# Mutating a minibinder against a DUF3310 protein

The target was a bacterial DUF3310 domain-containing protein.

Target sequence: MKRDSKKIHSVPKDFPVTAHLSAVAGAQPKMGLIEEDGKFYAPGTSPSEVIAAFGICDDLASQMVPYCQRKLALFNGDKEATLKAALKGLLAKGWCTDEQCFWIMHRVVDELKWSVDERNWRF

Starting binder: MIIDENEPMTRANVAYMMEVIDDFKGLAESPESKKVDNAIFEAYKAGDYEKAAELLKEEYRRLKALEAQ

Structure prediction before any mutation:
Amino acid sequence: MKRDSKKIHSVPKDFPVTAHLSAVAGAQPKMGLIEEDGKFYAPGTSPSEVIAAFGICDDLASQMVPYCQRKLALFNGDKEATLKAALKGLLAKGWCTDEQCFWIMHRVVDELKWSVDERNWRF
Amino acid sequence: MIIDENEPMTRANVAYMMEVIDDFKGLAESPESKKVDNAIFEAYKAGDYEKAAELLKEEYRRLKALEAQ
Repeated sequence: MKRDSKKIHSVPKDFPVTAHLSAVAGAQPKMGLIEEDGKFYAPGTSPSEVIAAFGICDDLASQMVPYCQRKLALFNGDKEATLKAALKGLLAKGWCTDEQCFWIMHRVVDELKWSVDERNWRF
Repeated sequence: MIIDENEPMTRANVAYMMEVIDDFKGLAESPESKKVDNAIFEAYKAGDYEKAAELLKEEYRRLKALEAQ
């Protein structure tokens, strides 16, 4: 098992960390806190959970960059329409929380250096 | 051809799955395709990128055959 809680400081401060209090599938009762290295965390906030979630979202963002570049032509150069469609597709997959999907798409905008109005693609 | 068997495994999880939706539209939105999507993501989370890529290639071939009908 590859667990490294000492990598938590390499997770960007803007990466969303949210307890899974109301998002747990099946509406199950709250479990207890998660214990890690002698400390207790709300579910979804432990260092190992945050590091794993960041790794997934970071990799997805890196793949969404070239994806959005390829799709730009399909939207006749409309960057905001391209981002909106990509965000909609990513949300529909259900792989990540909504806040993680937003973080991914902001990362895509930053890496592509696209000059866009967030209110025209983020919904 | 959108799927390239020589591409990195992580691209098979996101770029190709989004491409499959784009290329096959309603055919890729079936319950069967959603089951495959979930299986691909679970393999990806487990770090089994070879399995994730194989599942995606199989789904792409299946959808391509359906489109030809």

All structures and outcomes here are computed predictions, untested by experiment.

## Step 1: K34->E

Judged against the starting design, the K34->E variant's predicted hold on the target was far looser. Binder K34, in helix 2, had no steady partner on the target, yet with glutamate there the binder could not be placed reliably. The contacts did not explain why, and the starting design remained the incumbent.

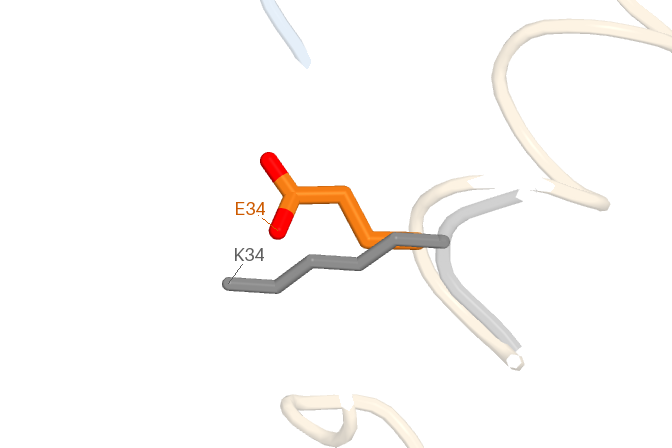
K34->E, with the old side chain gray and the new one orange; target residues, blue in the close-ups, are too distant to appear here. In every panel, a dashed line is a polar contact in that particular model; the discussion ignores those that don't recur across predictions.

## Step 2: M17->L + I21->A

Helix 1 was altered by M17->L + I21->A, and the binder's modelled grip tightened greatly. Binder M17 had rested against target K93 and W95; leucine stayed on W95 and formed a backbone hydrogen bond to K93. Alanine at 21 only grazed K93, where isoleucine had packed, and binder M18 gained contact with that lysine.

Trimming these side chains may have let the helix settle closer, though neither mutation could be credited alone. This design became the incumbent.

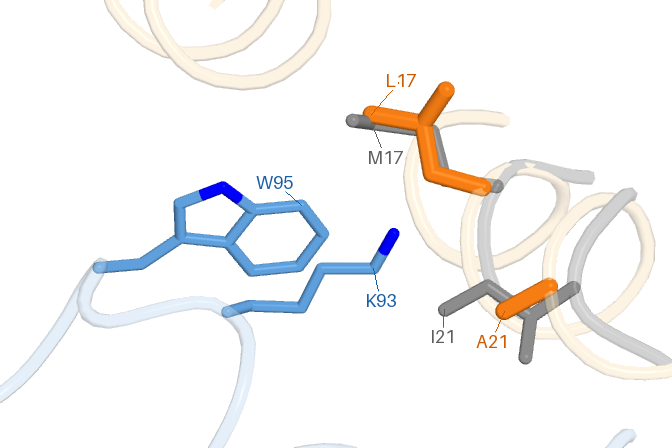
M17->L + I21->A beside target K93 and W95.

## Step 3: K45->Y

K45->Y was predicted to make a better binder. In helix 2, lysine had leaned on target I56. Tyrosine kept that contact, and also packed against and hydrogen-bonded to target D59. Binder R11 lost a salt bridge to D59, and binder Y44 let go of I56 and D59, but a ring tipped with a hydroxyl apparently suited this partly oily, partly charged patch enough to compensate. The mutation was kept.

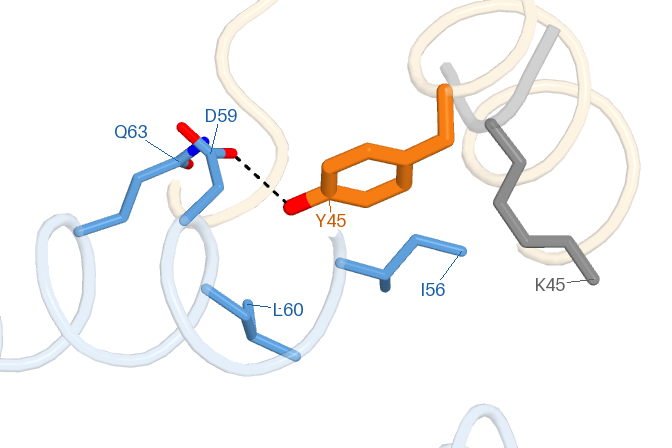
K45->Y with target I56, D59, L60 and Q63.

## Step 4: F41->M

Predicted binding under F41->M was impaired. The phenylalanine in binder helix 2 had spanned target I56 and W95, whereas methionine touched only W95. A broad, rigid ring probably bridged these hydrophobic residues better than a flexible chain, and F41 stayed.

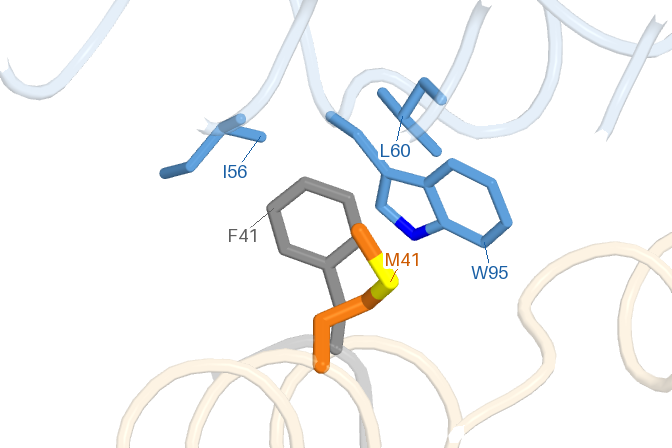
F41->M near target I56, L60 and W95.

## Step 5: M18->L

Against the incumbent, the M18->L variant's computed hold was about the same. Binder M18 reached from helix 1 into a pocket lined by target M64, Y67, G89, L90 and K93. Leucine retained all of these but L90, suggesting that a similarly sized hydrophobic residue could serve. With no clear gain, methionine remained.

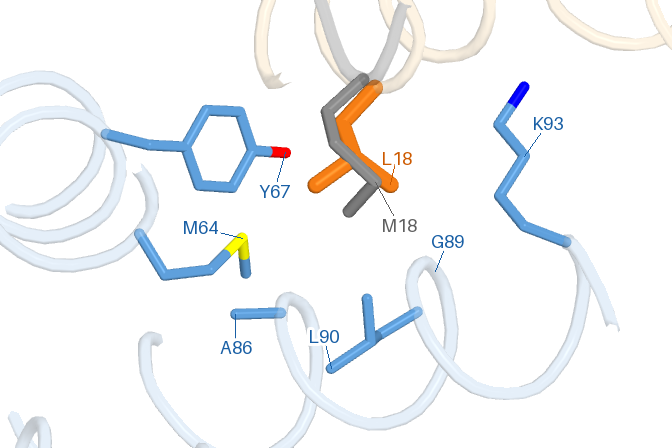
M18->L among target M64, Y67, A86, G89, L90 and K93.

## Step 6: M18->E

The binder was altered by M18->E, and its predicted grip loosened sharply. Of the pocket residues, glutamate touched only target Y67. Hydrogen bonds from binder L17 to target K93 and from binder Y44 to target Q63 also vanished, and new contacts made by binder N38 and Y45 did not compensate. Burying a charge in this largely nonpolar pocket was probably too costly, and the mutation was dropped.

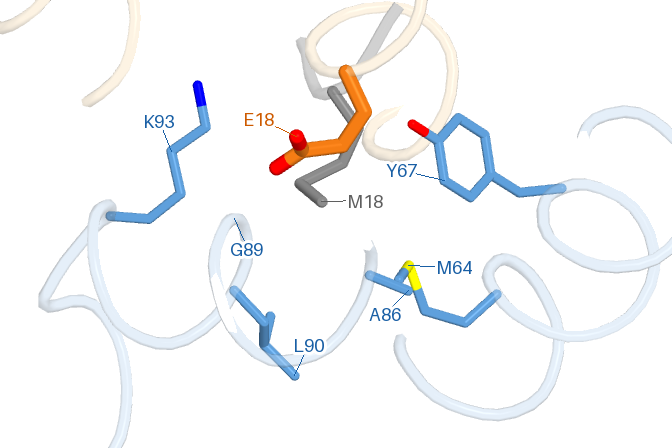
M18->E among target M64, Y67, A86, G89, L90 and K93.

## Step 7: K34->W

K34->W came out as a much worse binder in the prediction. The incumbent's K34 only brushed target A92 and K93, but tryptophan left the complex without a dependable arrangement. Such light contacts hardly explained the loss. Since glutamate had also fared badly, lysine's positive charge may have mattered, and it stayed.

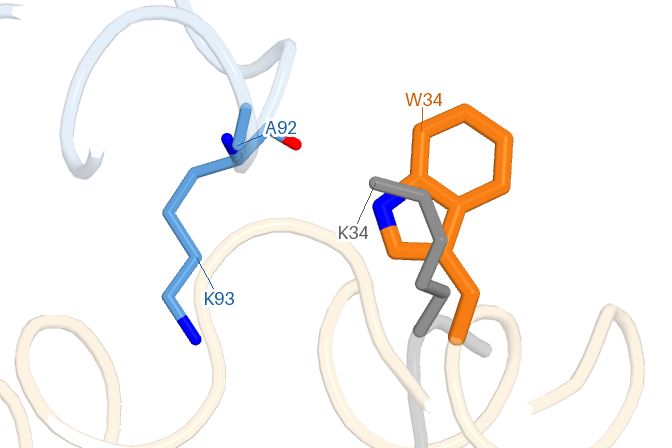
K34->W laid onto the earlier design's pose, near target A92 and K93.

## Step 8: A15->F

Modelled binding under A15->F was weakened. In helix 1, alanine had sat against target Q63 and made a backbone hydrogen bond to it. Phenylalanine spread across target L60, Q63, M64 and Y67, but that bond disappeared, as did the one from binder Y44 to Q63. The extra packing seemingly did not repay the disturbed polar contacts, so A15 was retained.

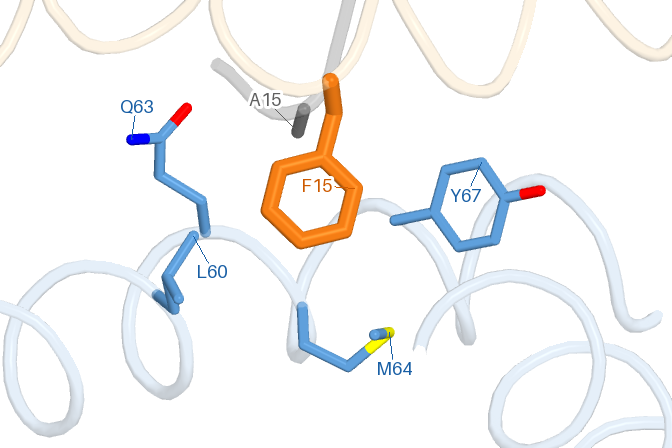
A15->F with target L60, Q63, M64 and Y67.

## Step 9: M18->N

Compared with the incumbent, the M18->N variant's expected hold was far looser. Like glutamate, asparagine kept only target Y67 from the pocket, and binder L17 lost its hydrogen bond to target K93. Because asparagine is neutral, charge could not be the whole story: the pocket appeared to need a hydrophobic occupant. M18 stayed.

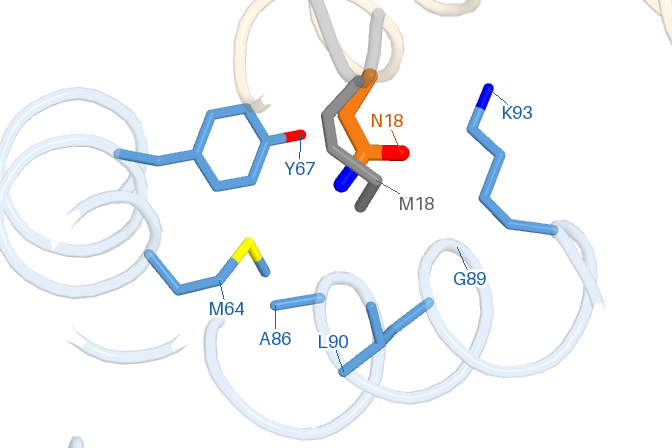
M18->N among target M64, Y67, A86, G89, L90 and K93.

## Step 10: E19->D + D37->M

With E19->D + D37->M, the binder's computed grip slackened greatly. Aspartate at 19 preserved glutamate's packing against target Y67 and its salt bridges to R70 and K71. Methionine at 37 gave up the salt bridge to target K93 and found no lasting partner, while binder L17 lost its bond to that lysine too. The contacts cast suspicion on D37->M, but this step could not separate the mutations, and the pair was discarded.

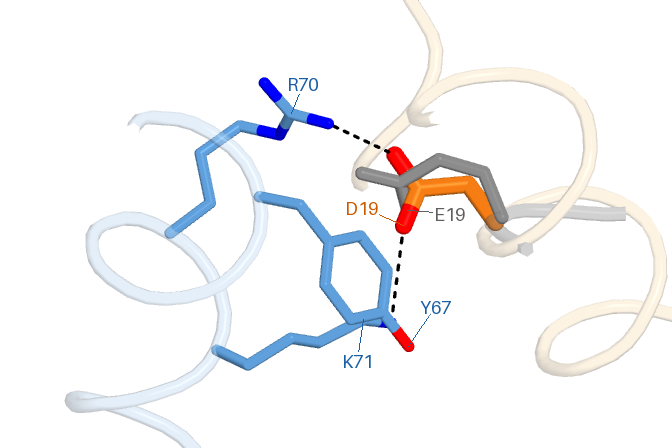
E19->D beside target Y67, R70 and K71.

## Step 11: D22->I + K34->M

The prediction for D22->I + K34->M was a far worse binder. Binder D22 had hydrogen-bonded to target Y67 and formed a salt bridge with K71, while binder K34 skimmed target A92 and K93. The variant had no trustworthy placement on the target. Losing either charged residue could have been responsible, and neither mutation was kept.

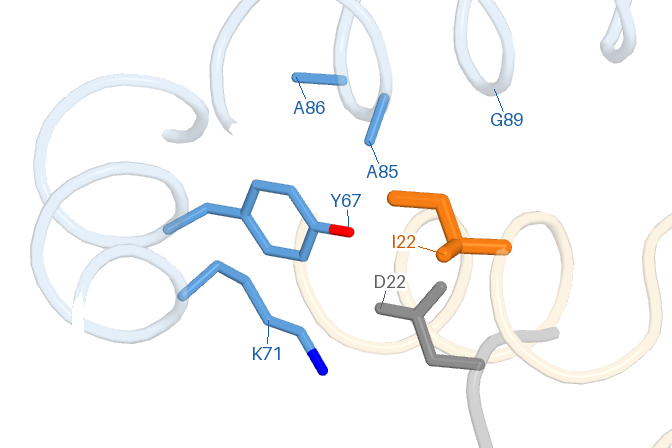
D22->I near target Y67, K71, A85, A86 and G89.

## Step 12: D37->V

Predicted binding under D37->V was severely impaired. Valine could not replace the salt bridge from binder D37 to target K93, and no reliable bound arrangement emerged. Together with the earlier variant carrying methionine here, this suggested that helix 2 needed an acid facing that lysine. The incumbent stood.

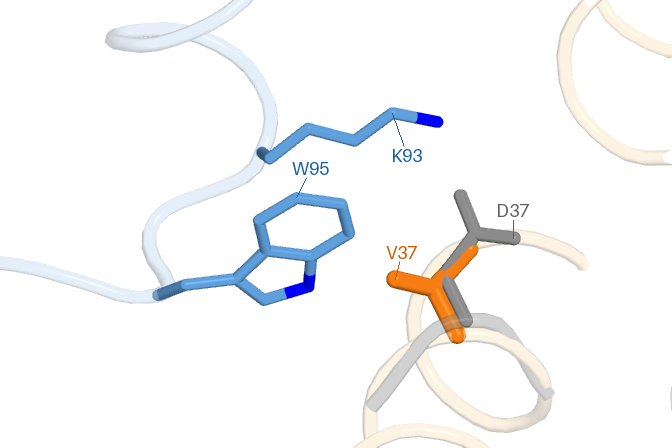
D37->V laid onto the earlier design's pose, near target K93 and W95.

## Step 13: L17->E

Next to the incumbent, the L17->E variant's modelled hold was looser. Glutamate still lay against target W95 but lost the backbone hydrogen bond to K93, and a regained salt bridge from binder R11 to target D59 did not make up the difference. Leucine was probably a better neighbor for the tryptophan ring, and it remained.

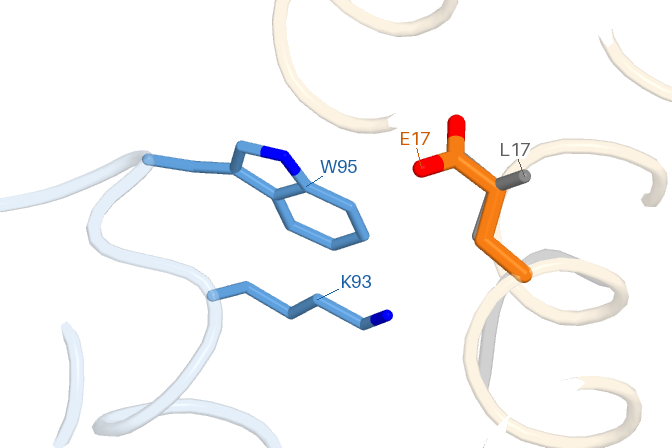
L17->E beside target K93 and W95.

## Step 14: E19->D

The binder was altered by E19->D alone, and its predicted grip tightened. Aspartate kept the same contacts with target Y67, R70 and K71, while binder V14 gained packing against target L60. The shorter acid may have seated helix 1 more snugly.

This variant became the incumbent. It also pointed to D37->M as the harmful half of step 10, where a useful mutation had been masked.

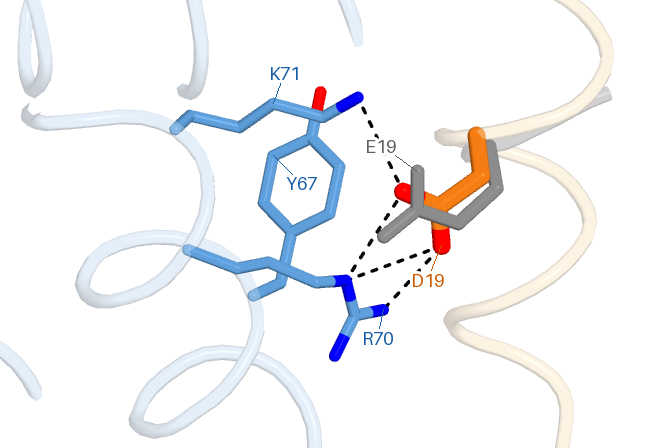
E19->D with target Y67, R70 and K71.

## Step 15: N13->Q

N13->Q was predicted to be a roughly neutral change. Asparagine, in the binder loop before helix 1, had rested on target Q63, while the longer glutamine scarcely met it. That contact apparently contributed little, and N13 stayed.

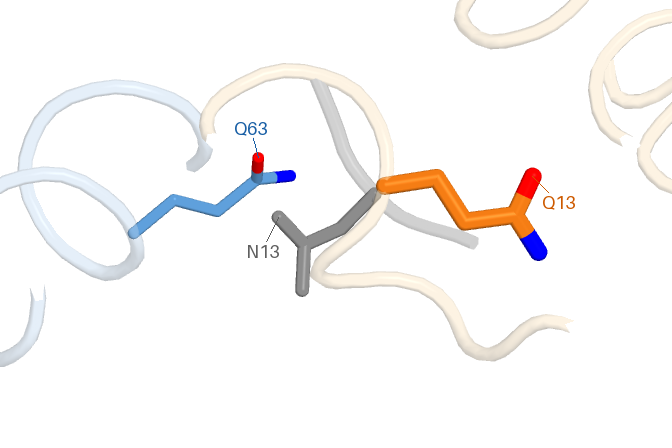
N13->Q beside target Q63.

## Step 16: D22->L

Computed binding under D22->L was greatly impaired. Leucine merely brushed target Y67, losing aspartate's hydrogen bond to it along with the packing and salt bridge to K71. With binder K34 unchanged this time, the result suggested that these polar contacts mattered in themselves. The mutation was rejected.

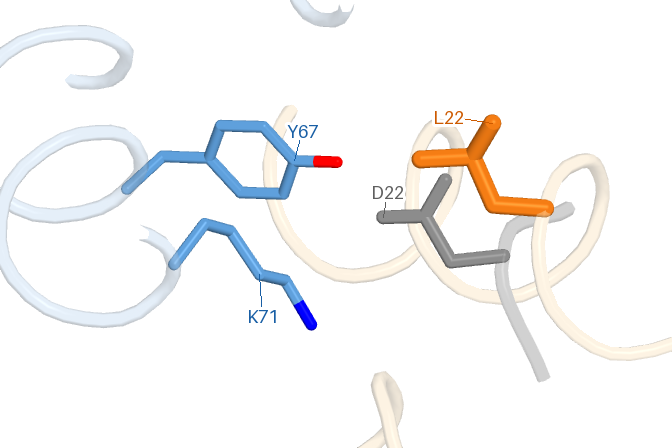
D22->L beside target Y67 and K71.

## The final design: M17->L + E19->D + I21->A + K45->Y

The best design came from step 14 and was predicted to bind far better than the start, with a confidently modelled interface.

Final binder: MIIDENEPMTRANVAYLMDVADDFKGLAESPESKKVDNAIFEAYYAGDYEKAAELLKEEYRRLKALEAQ

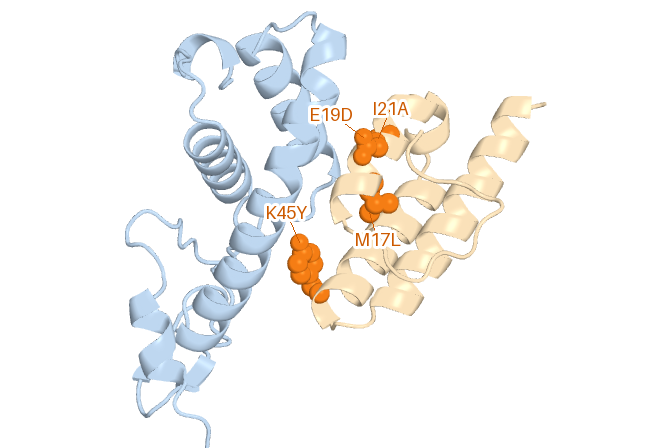
The final complex, with the target pale blue, the binder pale orange and the side chains that differ from the start as orange spheres.

## What this target wants

On binder helix 1, the predictions favored a hydrophobic center with acids beside it. Position 18 needed a nonpolar residue, methionine or leucine, for the pocket around target M64, Y67 and G89. Leucine at 17, against target W95, did well when paired with alanine at 21, and a small residue suited position 15 beside target Q63. Aspartates at 19 and 22 matched the target patch of Y67, R70 and K71.

On helix 2, they favored aspartate at 37 for target K93, phenylalanine at 41 across target I56 and W95, and tyrosine at 45 for target I56 and D59. Lysine at 34, which hydrogen-bonded to the backbone of target K93 in the final design, was best left alone.

The changes to avoid, by these predictions, were polar residues at 18, an acid at 17, a bulky ring at 15, loss of the ring at 41, and hydrophobic replacements for the acids at 22 and 37.